Student: How does a binder grip a surface where exposed, greasy side chains lie among charged and polar ones? That is the problem at this site on TrmO, the tRNA (N6-threonylcarbamoyladenosine(37)-N6)-methyltransferase.

The target sequence is: MILHPIGIVRNSVQEPFLIAGKDGISAREGPETSRNRARSSREAASEIIIDKNRIALLDGIEGYSHITVLYWGHRVPEESRLVDRVHPMGRTEIPKTGIFSTCSPARPNPVLTTVVRLHALRENVLEVTGLDAVDGSPVIDIKPYVPSHYPKETIRVPAWMEGLMNELGER

The starting minibinder, of 73 residues, is: RNIRDDPNAYNDVLMLANKFAYEKKGKGTFEEFKKYVYEKADFDPDEYDKESLEKAMRKFFETMRDFYLAQNR

Folding the sequences together gives this model.
Amino acid sequence: MILHPIGIVRNSVQEPFLIAGKDGISAREGPETSRNRARSSREAASEIIIDKNRIALLDGIEGYSHITVLYWGHRVPEESRLVDRVHPMGRTEIPKTGIFSTCSPARPNPVLTTVVRLHALRENVLEVTGLDAVDGSPVIDIKPYVPSHYPKETIRVPAWMEGLMNELGER
Amino acid sequence: RNIRDDPNAYNDVLMLANKFAYEKKGKGTFEEFKKYVYEKADFDPDEYDKESLEKAMRKFFETMRDFYLAQNR
């Protein structure tokens, strides 16, 4: 299996929101600062620079208000990828949970995804908001966000996830 | 000129780092990568601030080496 980046993230974000280490993951800052950072991230502007030799891949993309960005979590240390369970968001009051039951970047392959709002395309540069990637993140792929591709029924999550969603203002 | 401010040059350093990682099977050194950029880049490295270019080269060298090794282990 051979993957190559098709572009790069450029923004003012130099440090990841969560700190990944060999003992798991921790929030860089406390909960109220984390909530403010999450809100800022949803509003923060980023550029996705697509390889100029692949610009035809962007034909038609401006018809979508939202796109899904797949990117590589390049700041995740290799040893952090071997961790099987973490306290979600580094919160020890939440029991350790398997990595696949979390959205933790510390996972076997740090392929991360975010749905972002697309504001403009200027040549080979997409202007977006809501991207939680740090500057210099390699972009693996882009897909349009199409609501009919996602479930419309009531969605169940664990209680700890509902608590996080309420705390971060995501409801 | 800061290399980050030229989107195509900034991305080209990442793409060169990716190509270098594959050519060296993840075993190349940063000093070898710096020489590789000066030999292979379509942009003129001397047009950019040397500190900003070296910072980008180091960051992207490490990133793409890790990306290659994750796929080839």

Tutor: It has to cover the nonpolar groups while leaving the polar ones with partners or water. This binder presents mainly its first and third helices. Every structure and effect on binding here comes from computation, not experiment.

Student: Binder Asp66 hydrogen-bonds to target Trp72 and forms a salt bridge with target Arg81, while binder Arg73 pairs with target Glu78. What consequence does Asp66His/Arg73Ala have for binding?

Tutor: Essentially none is predicted, so the start remains our working design. Neither new residue keeps a steady target contact. Those salt bridges probably contribute little, as is common when water competes for the charges.

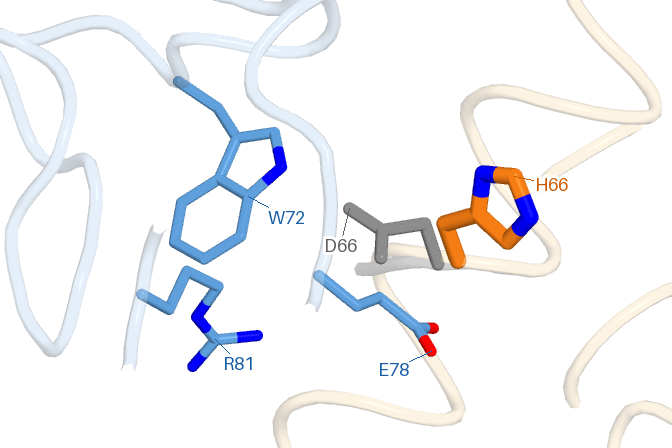
Asp66His, with the old side chain gray, the new one orange, and target Trp72, Glu78 and Arg81 blue. Dashes in these pictures mark polar contacts in a single prediction; a bond that most other predictions lack is treated as absent in the text.

Student: In the first helix, Leu14 rests against target Pro5, Ile8 and Pro138. Is Leu14Phe predicted to strengthen or weaken binding?

Tutor: It is predicted to weaken it. The ring keeps those partners and adds target Gly7, but binder Tyr10 and Asn11 lose target Ile8, and Tyr10 loses its hydrogen bond to target Asp135. In this setting, the larger side chain seems to unsettle its neighbors.

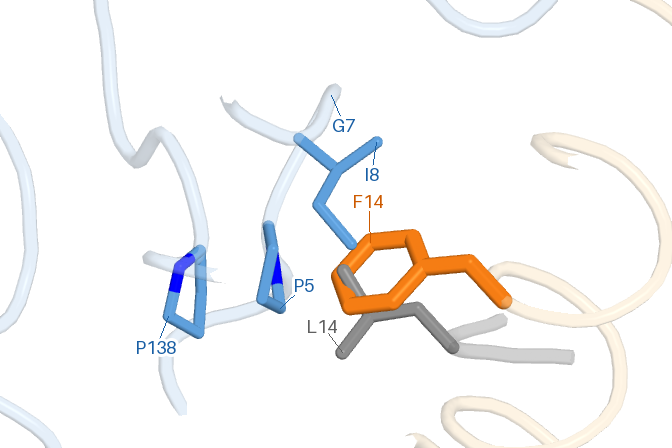
Leu14Phe beside target Pro5, Gly7, Ile8 and Pro138.

Student: Nearby, binder Asn11 touches target Ile8 and Ile49, and binder Asp12 pairs with target Lys52. Does Asn11Ala/Asp12Glu bind less or more avidly than the working design?

Tutor: About equally avidly, by prediction, so it is not kept. Alanine retains only target Ile49, and glutamate just grazes target Lys52. Perhaps the original contacts are worth little, or new ones, such as binder Met15 against target Asp51, compensate.

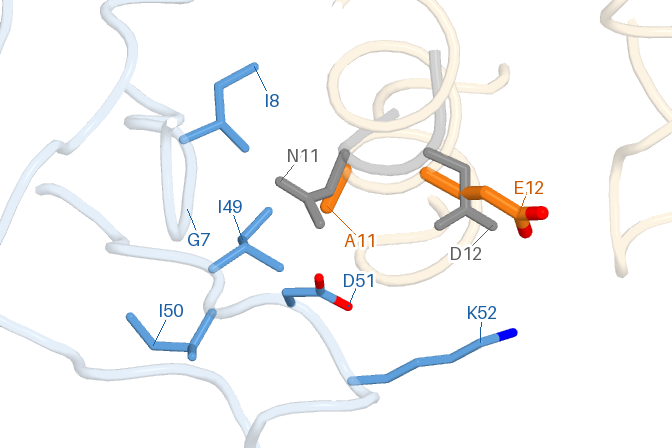
Asn11Ala/Asp12Glu with target Ile8, Ile49, Asp51 and Lys52.

Student: What does Asn11Val/Thr63Ile do to binding? It replaces that same asparagine and a third-helix threonine lying against target His74 and Pro138.

Tutor: Predicted binding becomes stronger, and this mutant becomes the working design. Valine keeps target Ile8 and Ile49 and adds Gly7 and Asp51, while isoleucine keeps the threonine's partners. Both substitutions plausibly spare the cost of burying a polar group against nonpolar surface, though their contributions cannot be separated.

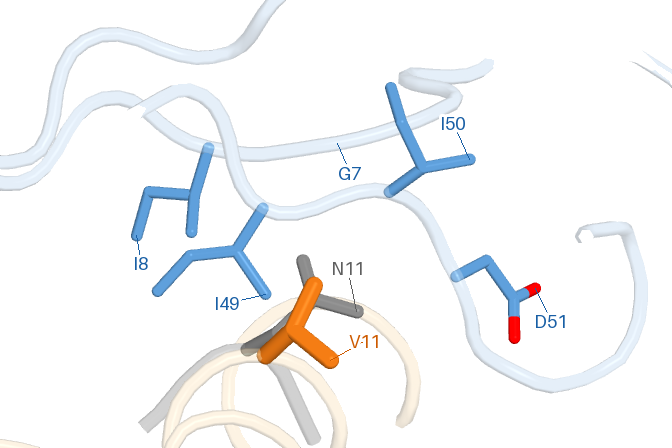
Asn11Val among target Gly7, Ile8, Ile49 and Asp51.

Student: Binder Asp5, in the opening loop, only brushes target Arg10. Binder Gln71 touches target Leu3 and hydrogen-bonds to its backbone. Should Asp5Lys/Gln71Tyr strengthen or weaken binding?

Tutor: The prediction is weaker binding. Tyrosine leaves target Leu3 for Trp72 and Asn109, hydrogen-bonding to the latter, while lysine hardly reaches target Arg10. Losing the backbone bond may be the cost, although a positive charge near arginine could also matter.

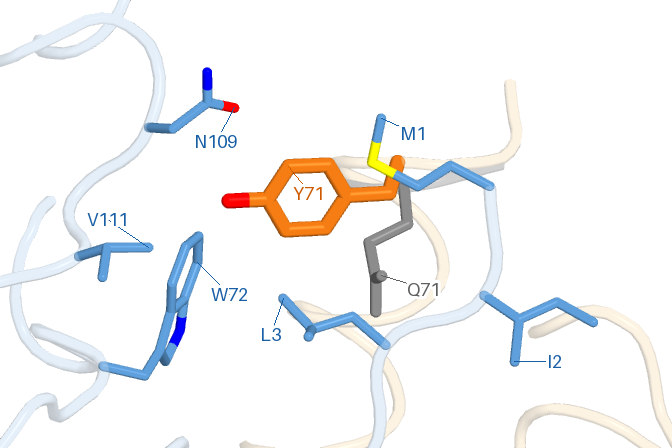
Gln71Tyr with target Ile2, Leu3, Trp72 and Asn109.

Student: Binder Asp6 also makes only glancing contact with target Arg10. Would Asp6Thr bind less or more avidly?

Tutor: About equally in the model, and the working design stands. Threonine stays just as marginal, suggesting that this loop charge does little for the interface.

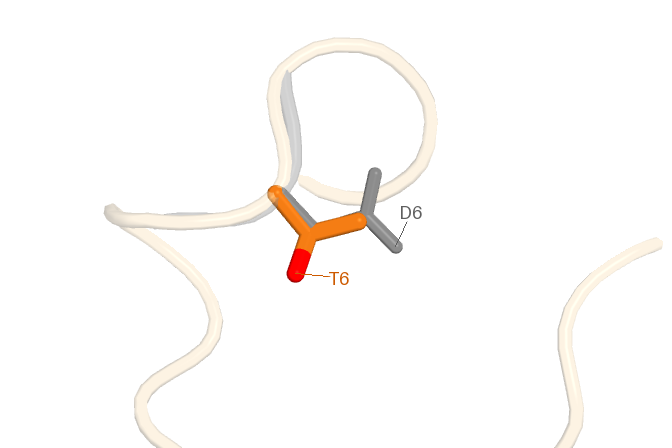
Asp6Thr, with no target residue close enough to be drawn.

Student: What is the effect of Asp5Glu/Lys24Tyr? The aspartate skims target Arg10, and the first-helix lysine has no steady target partner.

Tutor: Computed binding is about unchanged, so neither is carried forward. Glutamate still scarcely meets the arginine, and tyrosine finds no lasting contact. Both apparently lie too far out to help.

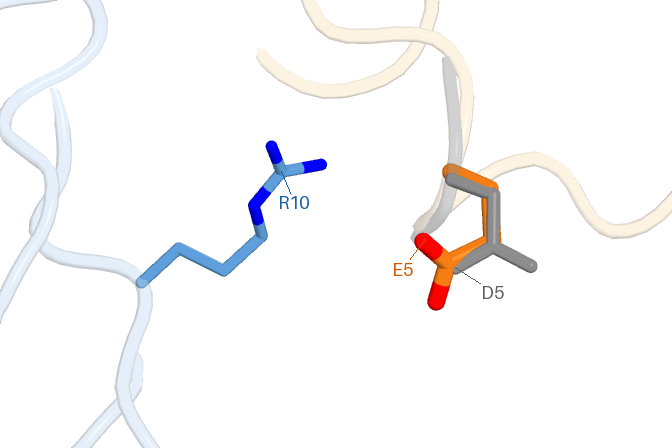
Asp5Glu near target Arg10.

Student: Binder Val11 sits against target Gly7, Ile8, Ile49 and Asp51, while Asn72 in the binder's tail grazes target Ile2. Is Val11Glu/Asn72Ile expected to strengthen or weaken binding?

Tutor: It is expected to weaken it. Glutamate loses target Gly7 and Ile8 and brings its negative charge close to target Asp51. The new isoleucine remains peripheral, so lost packing and repulsion at binder position 11 are the likelier explanation.

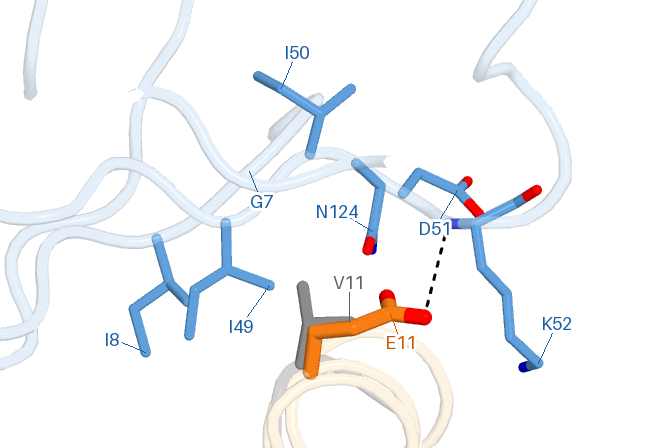
Val11Glu with target Gly7, Ile8, Ile49 and Asp51.

Student: Tyr22, in the first helix, lies on target Ile2 and His4 and hydrogen-bonds to the backbone of target Leu3. Does Tyr22Asp bind less or more avidly?

Tutor: Predicted binding is about equal, and tyrosine stays. Aspartate retains only target His4. The contacts do not explain why losing the others costs so little.

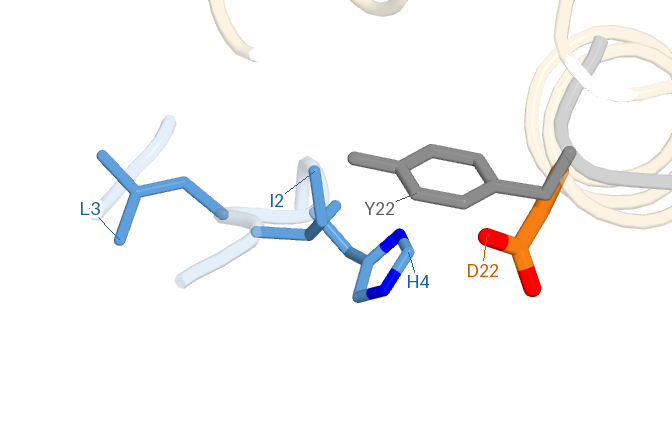
Tyr22Asp beside target Ile2, Leu3 and His4.

Student: Pro7, early in the binder's first helix, nestles against target Ile49 and Val125. What consequence does Pro7Leu have?

Tutor: Modelled binding becomes much weaker. Leucine keeps target Ile49 but trades Val125 for Arg10. Binder Arg4 stops packing against that arginine, and their like charges now lie close. Proline's compact ring and constrained backbone may be what seats this end of the binder.

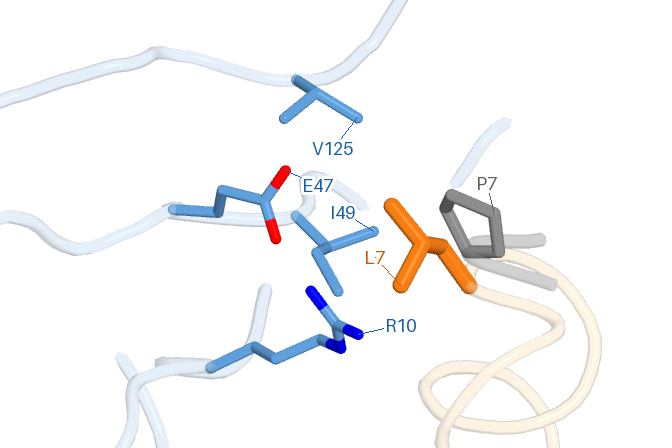
Pro7Leu with target Arg10, Glu47, Ile49 and Val125.

Student: Binder Met15 spans target Pro5, Ile6, Gly7 and Asp51, and binder Ala70 touches target Trp72. Would Met15Trp/Ala70Gln strengthen or weaken binding?

Tutor: It is predicted to weaken it greatly. The mutant cannot be placed reliably on the target, so its contacts are unknown. Both substitutions add bulk at the interface, which makes crowding a reasonable guess.

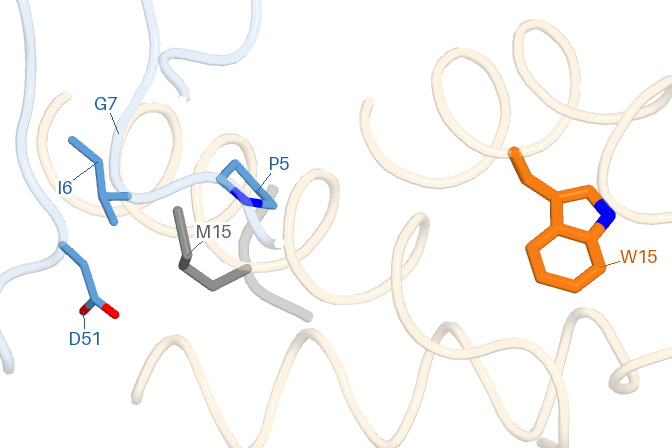
Met15Trp, laid onto the earlier design's pose, with target Pro5, Ile6, Gly7 and Asp51.

Student: Binder Val11 covers target Gly7, Ile8, Ile49 and Asp51, and binder Leu14 covers target Pro5, Ile8 and Pro138. Does Val11Ile/Leu14Phe bind less or more avidly?

Tutor: More avidly, by prediction, making it the working design. Isoleucine holds target Gly7, Ile8 and Ile49, and phenylalanine keeps the leucine's partners. Binder Ile63 gains target Gly136 and binder Phe67 gains target Pro5, although binder Met15 retains only target Asp51. Leu14Phe alone is unfavorable in the starting design, so either its new surroundings accommodate the ring or the isoleucine outweighs its cost.

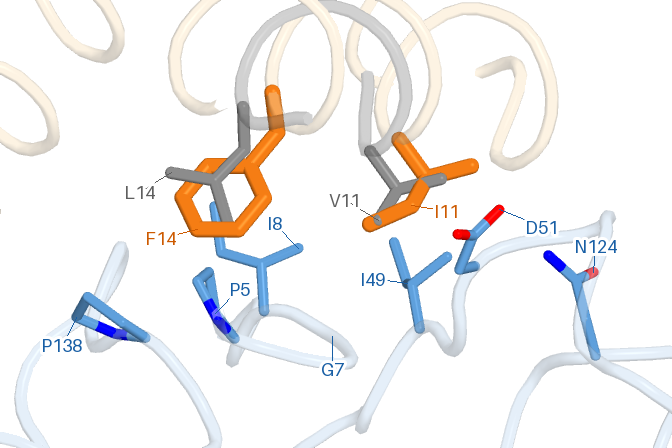
Val11Ile/Leu14Phe with target Pro5, Gly7, Ile8, Ile49 and Pro138.

Student: In the third helix, Met64 touches target Pro5. Is Met64Leu predicted to strengthen or weaken binding?

Tutor: It is predicted to strengthen it, and leucine joins the working design. Its partner is still target Pro5, so the contacts alone offer no explanation. A branched, less flexible side chain may fit more snugly or give up less freedom on binding.

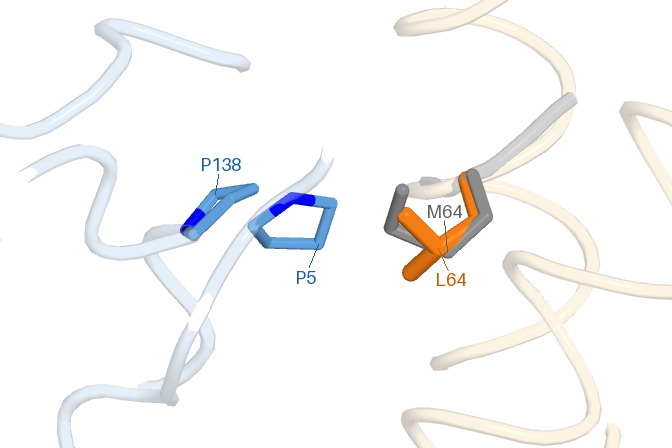
Met64Leu beside target Pro5 and Pro138.

Student: Binder Pro7 still meets target Ile49 and Val125, and binder Phe60 meets target Ile8. How does Pro7Asp/Phe60Trp affect binding?

Tutor: Computed binding becomes weaker. Aspartate forms salt bridges with target Arg10 and Arg122 but loses Ile49, while tryptophan adds target Gly136. Hydrogen bonds from binder Asn8 to target Asn124 and from binder Asn18 to target His4 disappear. The new charge pairs apparently cannot repay the disturbed fit, which either substitution might cause.

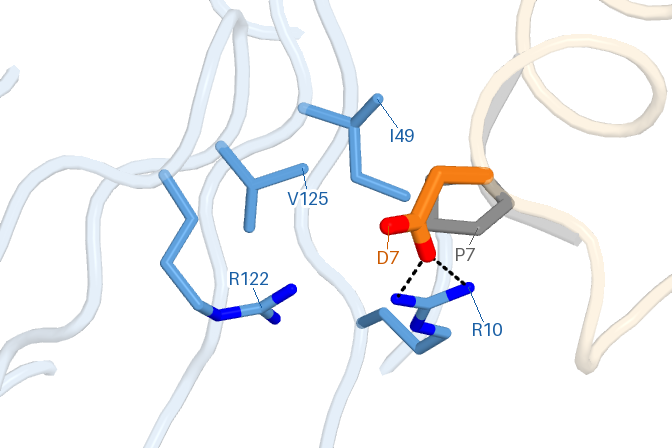
Pro7Asp with target Arg10, Ile49, Arg122 and Val125.

Student: Binder Lys24 has no lasting contact with the target. Would Lys24Asn bind less or more avidly?

Tutor: About equally, in the prediction, so lysine remains. Asparagine finds no partner either, consistent with a position outside the interface.

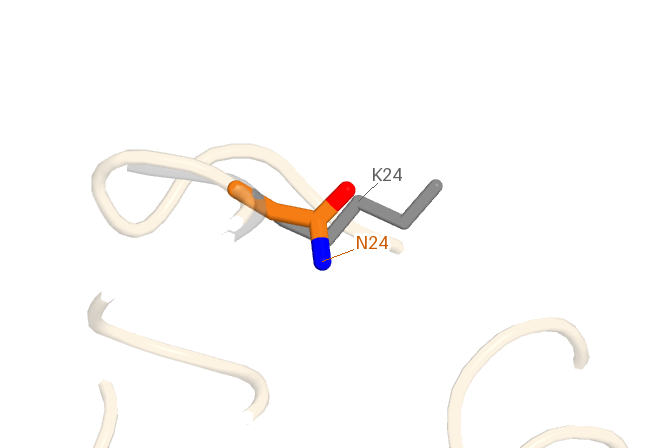
Lys24Asn, with no target residue near enough to be shown.

Student: Pro7Trp/Met15His replaces the proline against target Ile49 and Val125 and the methionine against target Asp51. Should it strengthen or weaken binding?

Tutor: Far weaker binding is predicted. Tryptophan keeps target Val125 and hydrogen-bonds to target Asn124, while histidine hydrogen-bonds to target Asp51. However, binder Asn8 loses its own bond to that asparagine, and binder Ile11 loses target Gly7. Removing proline may again disturb the seating, though histidine could share the blame.

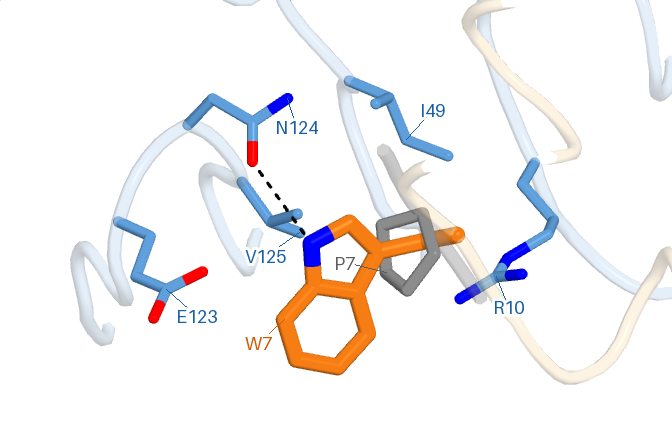
Pro7Trp with target Arg10, Ile49, Asn124 and Val125.

Student: Binder Arg4 lies along target Arg10, with a backbone hydrogen bond to it. It also bonds to the backbone of target Asn11 and pairs with target Asp135. Binder Ile11 covers target Gly7, Ile8 and Ile49. Does Arg4Glu/Ile11Leu bind less or more avidly?

Tutor: Much less avidly, by prediction. Glutamate retains only the backbone bond to target Arg10. Leucine gives up target Gly7 and Ile8 for Asp51, and binder Pro7 loses its partners. Reversing the charge probably loosens the loop, and leucine's different branching may compound that.

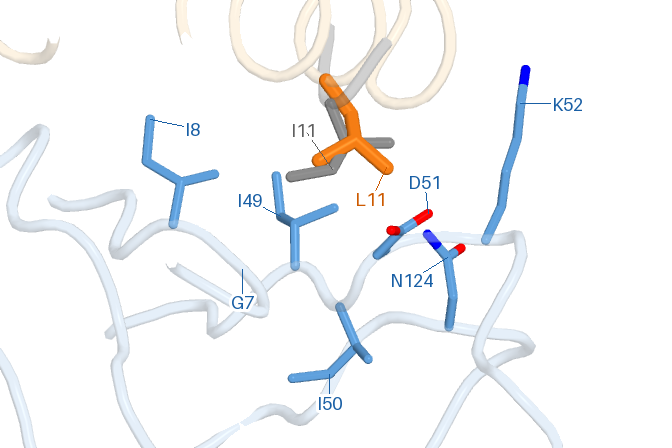
Ile11Leu with target Gly7, Ile8, Ile49 and Asp51.

Student: Which design comes out best overall?

Tutor: The one carrying Asn11Ile/Leu14Phe/Thr63Ile/Met64Leu. Its interface is modelled confidently, and its predicted binding is far stronger than that of the start.

Its sequence is: RNIRDDPNAYIDVFMLANKFAYEKKGKGTFEEFKKYVYEKADFDPDEYDKESLEKAMRKFFEILRDFYLAQNR

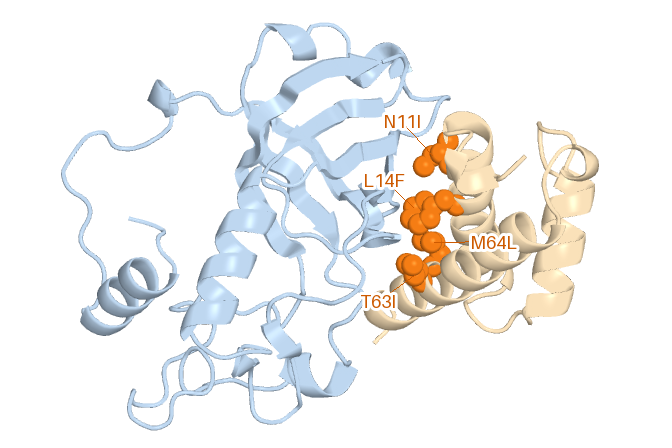
The whole final complex, with the target pale blue, the binder pale orange and side chains that differ from the start as orange spheres.

Student: So what does this target want from a binder?

Tutor: The predictions favor well-fitted nonpolar side chains over target Pro5, Ile8, Ile49 and Pro138. On the binder, that means beta-branched valine or isoleucine at 11, leucine at 64 and, in the combinations seen, isoleucine at 63 and phenylalanine at 14 alongside Ile11. Only the leucine shows its benefit as a lone substitution.

They also favor keeping binder Pro7 against target Ile49 and Val125, and probably binder Arg4 against target Arg10 and Asp135. The salt bridges from binder positions 66 and 73 seem dispensable, and positions 6, 22 and 24 tolerate the changes tried. With less certainty, since these substitutions come in pairs, the predictions argue against acidic residues at binder positions 4 and 11, aromatic rings at 15, and giving up the bond from binder Gln71 to the target's backbone.